# Fitting an antibody to the strands of an Icd-like protein

This site on the host cell division inhibitor Icd-like protein from Enterobacterales poses a mixed chemical problem. Its strands carry greasy side chains right beside positively charged ones, and burying each kind has a different cost. All structures and outcomes here are computed, and nothing has been measured experimentally.

Target sequence: MTTKNDITQTTTVYYWLFLAVSRTDAPKLPHRKAVIAANEQAARKLLSDKFILFFAGRLPVLEVTHA

Starting antibody Fv: VH: EVQLVQSGAEVKKPGESLKISCKGSGYTSPNDQFGWVRQMPGKGLEWMGIIHPEYNVKRYSPSFQGQVTISADKSITTAYLQWSSLKASDTAMYYCARFDQLEVSPTIHWGQGTLVTVSS VL: DIVMTQTPLSSPVTLGQPASISCRSSQSLLDLFGFPILYWLQQRPGQPPRLLIYEVSDRASGVPDRFSGSGAGTDFTLKISRVEAEDVGVYYCMQDNVRPITFGGGTKVEIK

Here is the predicted structure of the unmutated complex.
């Protein structure tokens, strides 16, 4: 969804969904991780030091602005 | 160690405005989110809304949409909850919560609570 | 919104005996991968809530092993194997599978 104000936004963010396997837990069961970021690379950077990540989707972020 | 310190107790009259705060320390991730929870006297917990300060993305529970404003100032790691016109039914304890969701063992940090009393 | 229903509303328990708290969701708590995002919180008298269990069954740091969580789909359970005096308080389930986040109504555990 686009923003609800008349200010032009040049950066769109999404929920980035991953199936995540902890690098350190045993037994390793997959987890759902969802992070907000502008792109997949940024999203992966937040999680990849702790998890092996399998991309699962991108969802729009609904924004409600009360400036 | 993460600590959330909320602003002090408030006594207000109906119709007055109010902005309470929740200041975090020990933050390690800009991707953490702040939430607000209401607990009316003798009642359970009610989720009010959540904000992602880095991108100013916020989402309210339907019963609180339009009733309060949630905001944040990421430069001082502080989240806010604001009413433009208080009602007696707003009398409650208000907790802030910060979600640490990027760790292998996610957790939730809670503020100490801010008691808001609205009476004529 | 997902409605979370807890039973019992009150659980008076003899010290050292087990307690069991049920939480039922109005719809299945499964994400795209089949994982429920269900938490259990403890609120001791006069204190803010405290995370006990995340992802149905995983204990948060510092939570004693007498607390355990289980369940799937719409039915979830928190068990305290041996209730101690410090366990008095109100326990809430909380889901974050479908926004908005919703809580159960709470279960008061007290020593009888």
């Amino acid at each position: 969804m686009t923003t609800k104000n008349d200010i032009t936004q040049t950066t769109t963010v999404y929920y980035w969904l991953f199936l995540a396997v902890s690098r350190t837990d045993a037994p390793k069961l997959p987890h759902r991780k969802a992070v907000i970021a502008a792109n997949e690379q940024a999203a992966r950077k937040l999680l990849s030091d702790k998890f092996i990540l399998f991309f699962a989707g991108r969802l729009p972020v609904l924004e409600v602005t009360h400036a | 160690e993460v600590q959330l310190v909320q602003s002090g107790a408030e006594v207000k009259k109906p119709g007055e405005s109010l902005k309470i705060s929740c200041k975090g320390s020990g933050y390690t991730s800009p991707n953490d989110q702040f939430g607000w929870v209401r607990q009316m006297p003798g009642k359970g917990l009610e989720w009010m809304g959540i904000i992602h300060p880095e991108y100013n993305v916020k989402r309210y529970s339907p019963s609180f949409q339009g009733q309060v404003t949630i905001s944040a100032d990421k430069s001082i790691t502080t989240a806010y909850l604001q009413w433009s016109s208080l009602k007696a039914s707003d009398t409650a304890m208000y907790y802030c919560a910060r979600f640490d969701q990027l760790e292998v063992s996610p957790t939730i940090h809670w503020g100490q609570g801010t008691l808001v009393t609205v009476s004529s | 919104d997902i409605v979370m229903t807890q039973t019992p509303l009150s659980s008076p328990v003899t010290l050292g005996q087990p307690a069991s708290i049920s939480c039922r969701s109005s719809q299945s708590l499964l994400d795209l991968f089949g994982f429920p995002i269900l938490y259990w919180l403890q609120q001791r008298p006069g204190q803010p809530p405290r995370l006990l269990i995340y992802e149905v069954s995983d204990r948060a740091s510092g939570v004693p092993d007498r607390f355990s969580g289980s369940g799937a789909g719409t039915d979830f359970t928190l068990k305290i194997s041996r209730v101690e005096a410090e366990d008095v308080g109100v326990y809430y389930c909380m889901q974050d599978n479908v926004r908005p986040i919703t809580f159960g109504g709470g279960t008061k555990v007290e020593i009888k």

Antibody residues are marked HC (heavy chain) or LC (light chain), and unmarked residues belong to the target. Numbering is sequential along each chain. Each design is built on and compared with the parent, meaning the best design so far.

## CDR-H3 and CDR-L1 around target R32 and K33

The first design changes Q to N at HC position 101, where the glutamine's backbone hydrogen-bonds to target K33. Predicted affinity is about the same, so the parent stays. The asparagine keeps that bond and adds one to the backbone of A34, which may only repay the cost of shedding water.

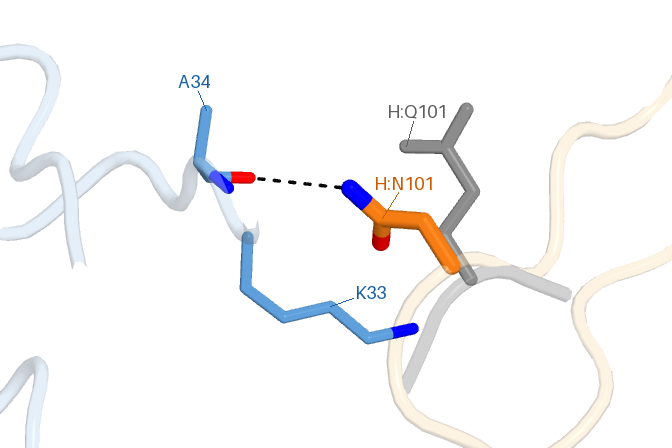
HC Q to N at position 101, with the old side chain in gray, the new one in orange, and target K33 and A34 in blue. Here and below, any dashes link polar atoms that lie close in one sampled model; the text follows the consensus of the predictions, so the two can differ.

Next come F to V at LC position 33 and F to P at LC position 35. LC F33 rests against target F18, L19, R32 and A56, while LC F35 grazes L19 and P30. The pair is predicted to be tolerated, without a gain, and is not kept. The valine reaches only L19 and the proline just brushes H31, suggesting that neither ring is essential in this parent.

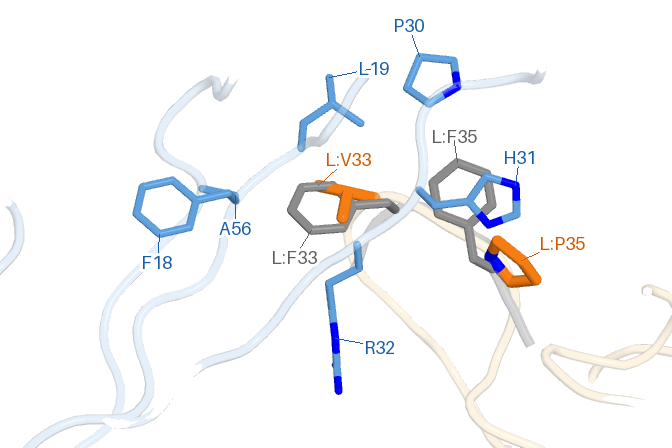
LC F to V at position 33 and F to P at position 35, with target F18, L19, P30, H31, R32 and A56.

One design combines K to W at HC position 58, Q to D at HC position 101 and L to F at HC position 102. The old residues respectively skim target T65, bond to K33, and lie against helix residues L46 and L47. The predicted effect is neutral, leaving the parent in place. HC W58 settles on T65, HC D101 forms a salt bridge with K33, and HC F102 adds V35. However, HC E103 loses its backbone bond to K33, so gains and losses may cancel.

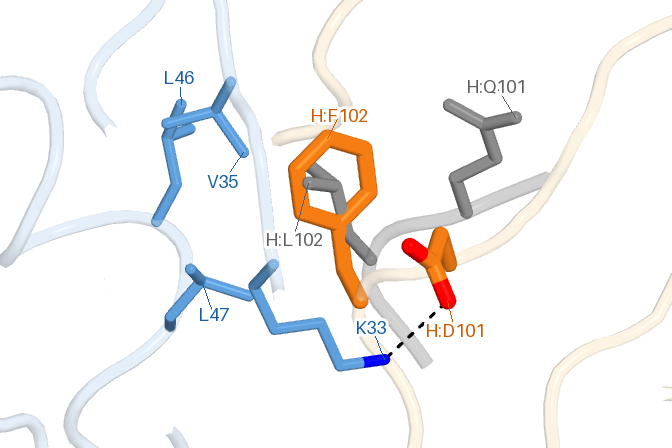
HC L to F at position 102 and Q to D at position 101, with target K33, V35, L46 and L47.

In CDR-L1, L to D at LC position 30 accompanies D to N at LC position 31. The leucine has no lasting target contact, whereas LC D31 forms a salt bridge with R32. Predicted binding hardly changes, and neither mutation is retained. LC N31 only grazes R32, the pose shifts, and LC E55 loses its hydrogen bond to H31. The contacts do not explain why this costs so little.

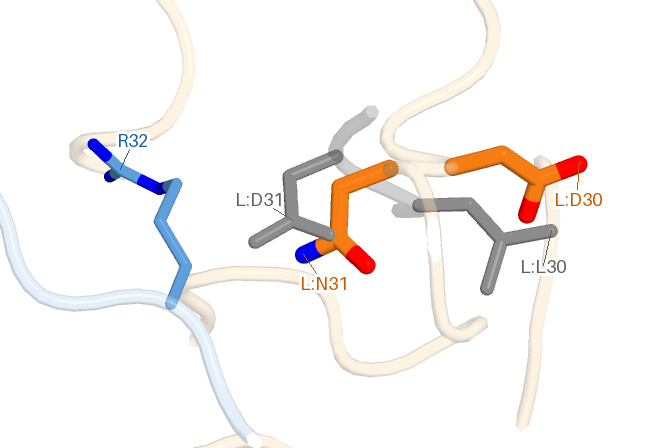
LC D to N at position 31 and L to D at position 30, with target R32.

A single mutation, F to L at LC position 33, replaces the ring lying against target F18, L19, R32 and A56. This design is predicted to bind more tightly and becomes the parent. The leucine contacts L17, L19 and A56, while LC F35 gains R32 and HC R59 hydrogen-bonds to Y15. A branched side chain of this length probably fits the nonpolar patch better than the ring does.

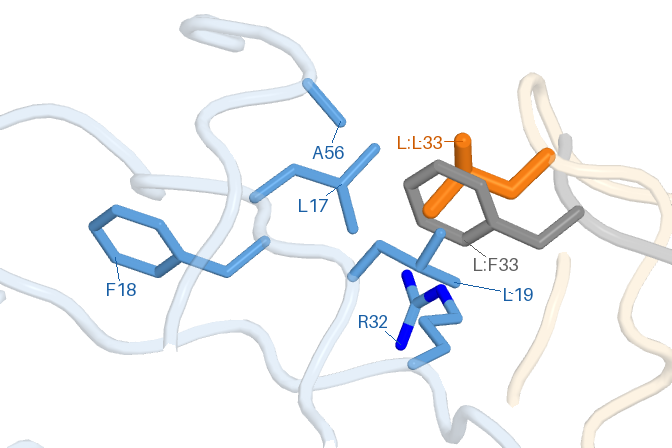
LC F to L at position 33, with target L17, F18, L19, R32 and A56.

## CDR-H2 and CDR-H1 near target V13, Y15 and I36

Here Y to V at HC position 55 is paired with N to S at HC position 56. The tyrosine covers target V13, I36 and A37, and the asparagine lightly touches T65. Predicted affinity is lower, so both are dropped. The valine misses A37, the serine has no stable contact, and the bond from HC R59 to Y15 disappears. Reduced coverage is a plausible cause, although the mutations are not separated.

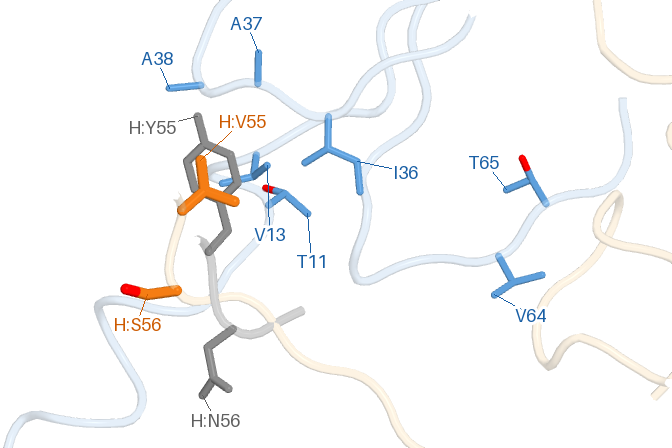
HC Y to V at position 55 and N to S at position 56, with target residues including V13, I36, A37 and T65.

Y to I at HC position 55 replaces the same tyrosine over V13, I36 and A37, this time alone. The predicted effect is negative, and the tyrosine stays. Isoleucine holds only V13, and HC R59 again loses Y15. HC N31 gives up L46 while gaining a bond to the I36 backbone. Both substitutions suggest that short, branched side chains cannot span this surface as the ring does.

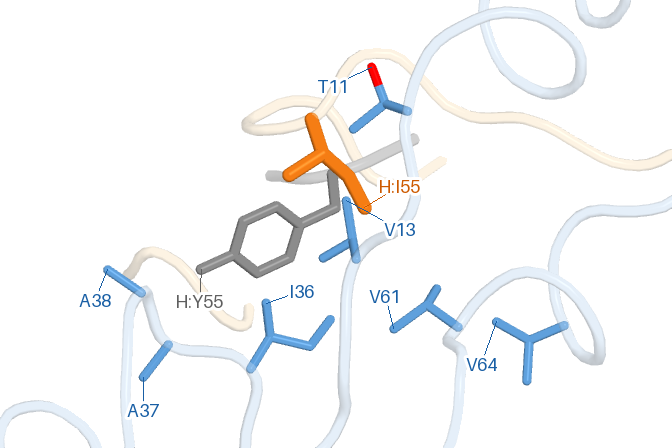
HC Y to I at position 55, with target residues including V13, I36 and A37.

The following design makes Q to E at HC position 33 and I to L at LC position 37. The glutamine sits at the fringe of target Y15 and I36, and the isoleucine leans on R32. The combination is predicted to be advantageous and is carried forward. HC E33 hydrogen-bonds to Y15 and LC L37 keeps R32, though HC V104 loses K50 and LC E55 loses its H31 bond. A carboxylate is a good acceptor for a tyrosine hydroxyl, which may help, but neither mutation is tested alone.

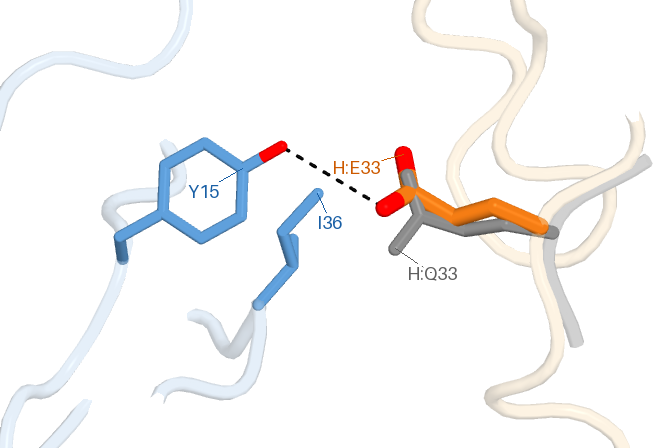
HC Q to E at position 33, with target Y15 and I36.

## CDR-H3 and CDR-L2 along target H31 to A34

Three HC mutations arrive together: P to A at position 30, Q to D at position 101 and S to E at position 105. Of the old residues, only the glutamine has a steady contact, its backbone bond to target K33. Predicted affinity is higher, making this the parent. HC D101 keeps that bond, lies against K33 in a salt bridge, and bonds to the A34 backbone. HC E105 brushes K33, HC A30 stays clear, and LC E55 regains H31. Negative charge near the lysine probably helps, but the same aspartate appeared in an earlier neutral combination, so the gain belongs to the set.

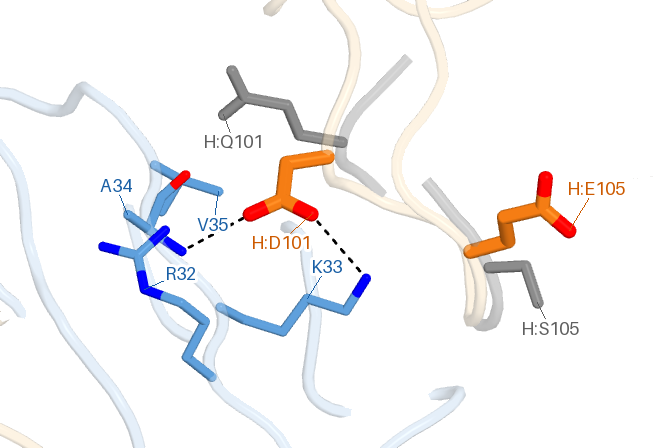
HC Q to D at position 101 and S to E at position 105, with target R32, K33, A34 and V35.

In CDR-L2, V to A at LC position 56 comes with D to N at LC position 58. The valine has no persistent contact, and the aspartate only skims target H31. The design is predicted to bind more tightly and takes over as parent. Neither new residue steadily touches the target. Elsewhere, HC E103 gains K50, HC V104 gains H31, and LC E55 loses its H31 bond, so any benefit seems indirect.

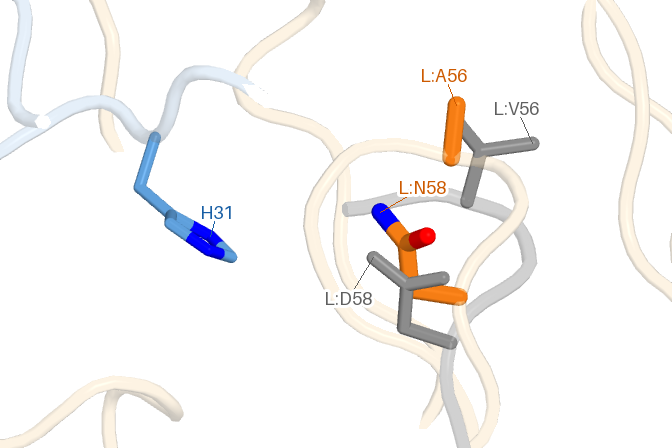
LC D to N at position 58 and V to A at position 56, with target H31.

## CDR-H3 and CDR-L1 across target K33 and L19

Another design joins E to R at HC position 105, P to A at HC position 106 and F to L at LC position 35. Both old HC residues graze target K33, while the phenylalanine contacts L19, H31 and R32. Predicted affinity is much lower, and the parent stands. LC L35 retains only R32, HC R105 has no steady contact, HC A106 still grazes K33, and HC E103 loses its packing against K50. Lost ring coverage, positive charge near a lysine and a looser loop could each contribute.

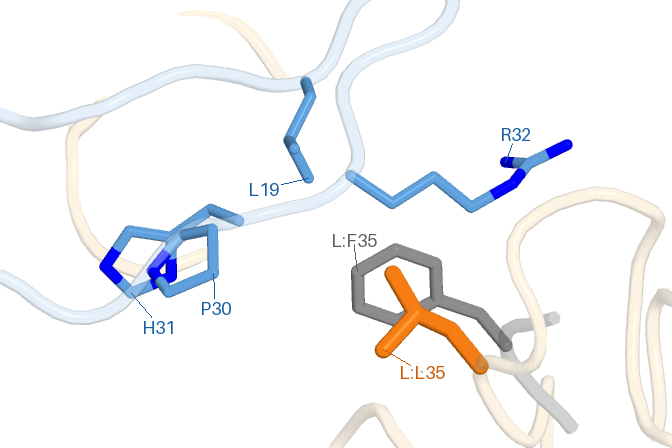
LC F to L at position 35, with target L19, P30, H31 and R32.

D to I at HC position 101 replaces the aspartate that pairs with target K33 and bonds to the A34 backbone. The mutation is predicted to be damaging and is discarded. Isoleucine makes a backbone bond to K33 and touches V35, while HC V104 gains S22 and HC E103 slips off K50. This isolated change suggests that nonpolar contact cannot replace the aspartate's salt bridge and hydrogen bond.

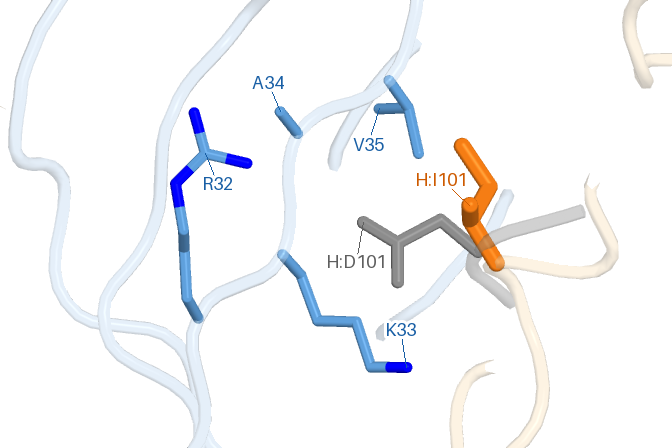
HC D to I at position 101, with target R32, K33, A34 and V35.

With L to E at LC position 33, the residue replaced is the leucine against target L17, L19 and A56. The design is predicted to bind more weakly, so leucine remains. Glutamate keeps L19 and A56 but misses L17, and LC F35 loses H31. Placing a charge on this greasy patch probably carries a desolvation penalty.

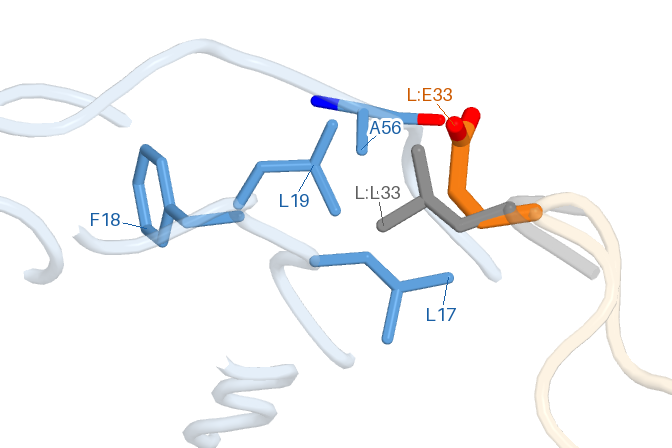
LC L to E at position 33, with target L17, F18, L19 and A56.

Back in CDR-H3, D to Y at HC position 101 is combined with P to E at HC position 106. The aspartate engages target K33 and A34, and the proline just reaches K33. The predicted effect is negative, and neither is kept. Tyrosine makes only a backbone bond to K33, and the glutamate finds no steady partner. HC E103 loses its K50 packing and HC V104 its backbone bond to K33. The missing salt bridge and an altered loop shape are both plausible causes.

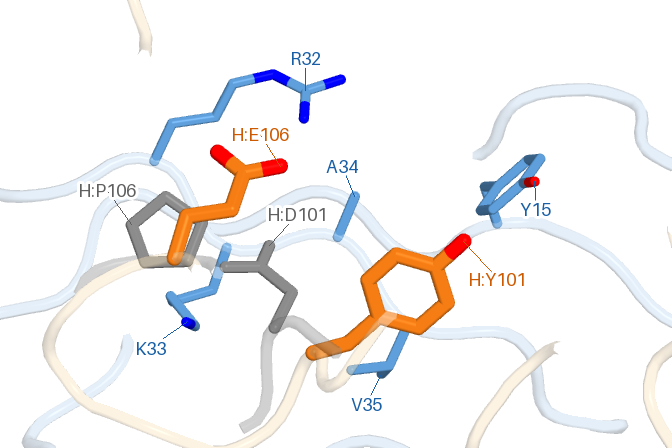
HC D to Y at position 101 and P to E at position 106, with target Y15, R32, K33, A34 and V35.

On the LC, one design makes L to M at position 33, L to E at position 37 and E to D at position 55. LC L33 contacts target L17, L19 and A56, LC L37 rests on R32, and LC E55 grazes R32. It is predicted to bind far more weakly and is set aside. Methionine trades L17 for F18 and R32, LC E37 forms a salt bridge with R32, and LC D55 has no stable contact. LC L32 also loses L17, and HC D101 loses its packing against K33. Uncovering L17 may matter, but the blame cannot be assigned to one mutation.

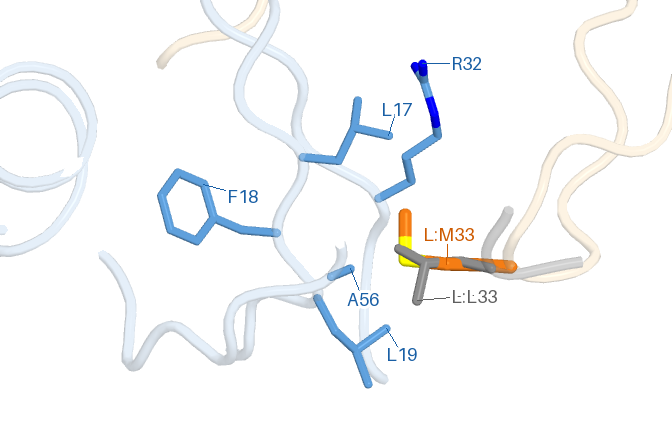
LC L to M at position 33, with target L17, F18, L19, R32 and A56.

D to I at HC position 101 is also tried with V to P at HC position 104. The aspartate holds target K33 and A34, while the valine touches H31 and F51 and bonds to K33 through its backbone. The pair is predicted to be strongly damaging, and the parent is unchanged. Isoleucine again touches V35 and makes a backbone bond to K33, but proline keeps only F51. HC E103 loses its K50 packing and LC F35 loses H31. Proline has no backbone NH to donate, which may explain why this fares worse than isoleucine alone.

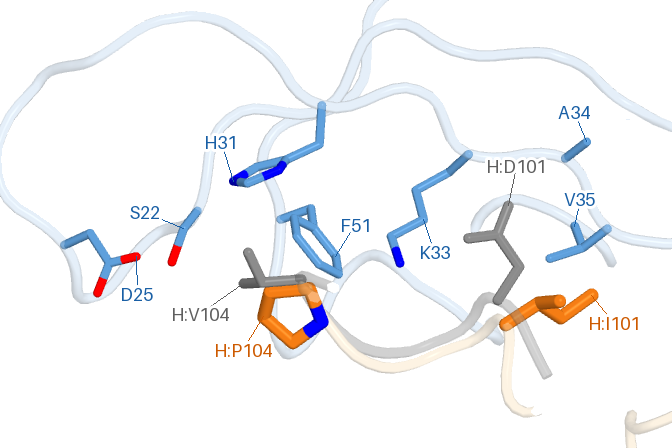
HC V to P at position 104 and D to I at position 101, with target residues including H31, K33, A34, V35 and F51.

## The whole interface

The best design is the parent established by the mutations at LC positions 56 and 58. It carries HC A30, E33, D101 and E105, plus LC L33, L37, A56 and N58. Its predicted affinity is much higher than that of the start, with moderate confidence in the modelled interface.

Final sequence: VH: EVQLVQSGAEVKKPGESLKISCKGSGYTSANDEFGWVRQMPGKGLEWMGIIHPEYNVKRYSPSFQGQVTISADKSITTAYLQWSSLKASDTAMYYCARFDDLEVEPTIHWGQGTLVTVSS VL: DIVMTQTPLSSPVTLGQPASISCRSSQSLLDLLGFPLLYWLQQRPGQPPRLLIYEASNRASGVPDRFSGSGAGTDFTLKISRVEAEDVGVYYCMQDNVRPITFGGGTKVEIK

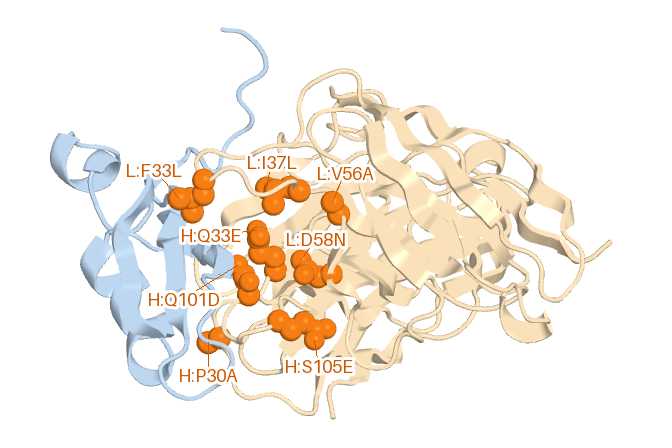
The final complex, with the target in pale blue, the binder in pale orange and side chains that differ from the start as orange spheres.

The predictions favor a CDR-H3 that meets target K33 with a short acidic side chain at HC position 101 and backbone hydrogen bonds from HC E103 and HC V104. On the nonpolar patches, they favor leucine at LC position 33 over L17, L19 and A56, and tyrosine at HC position 55 across V13, I36 and A37. Supporting contacts, less clearly tested, come from LC F35 and LC D31 around R32, HC N31 and HC L102 on the helix, and HC R59 and LC R99 at Y15.

They disfavor short, branched residues at HC position 55, an acid at LC position 33 and bulky, uncharged residues at HC position 101. Proline at HC position 104 and arginine at HC position 105 also look risky, though that evidence comes only from combined mutations.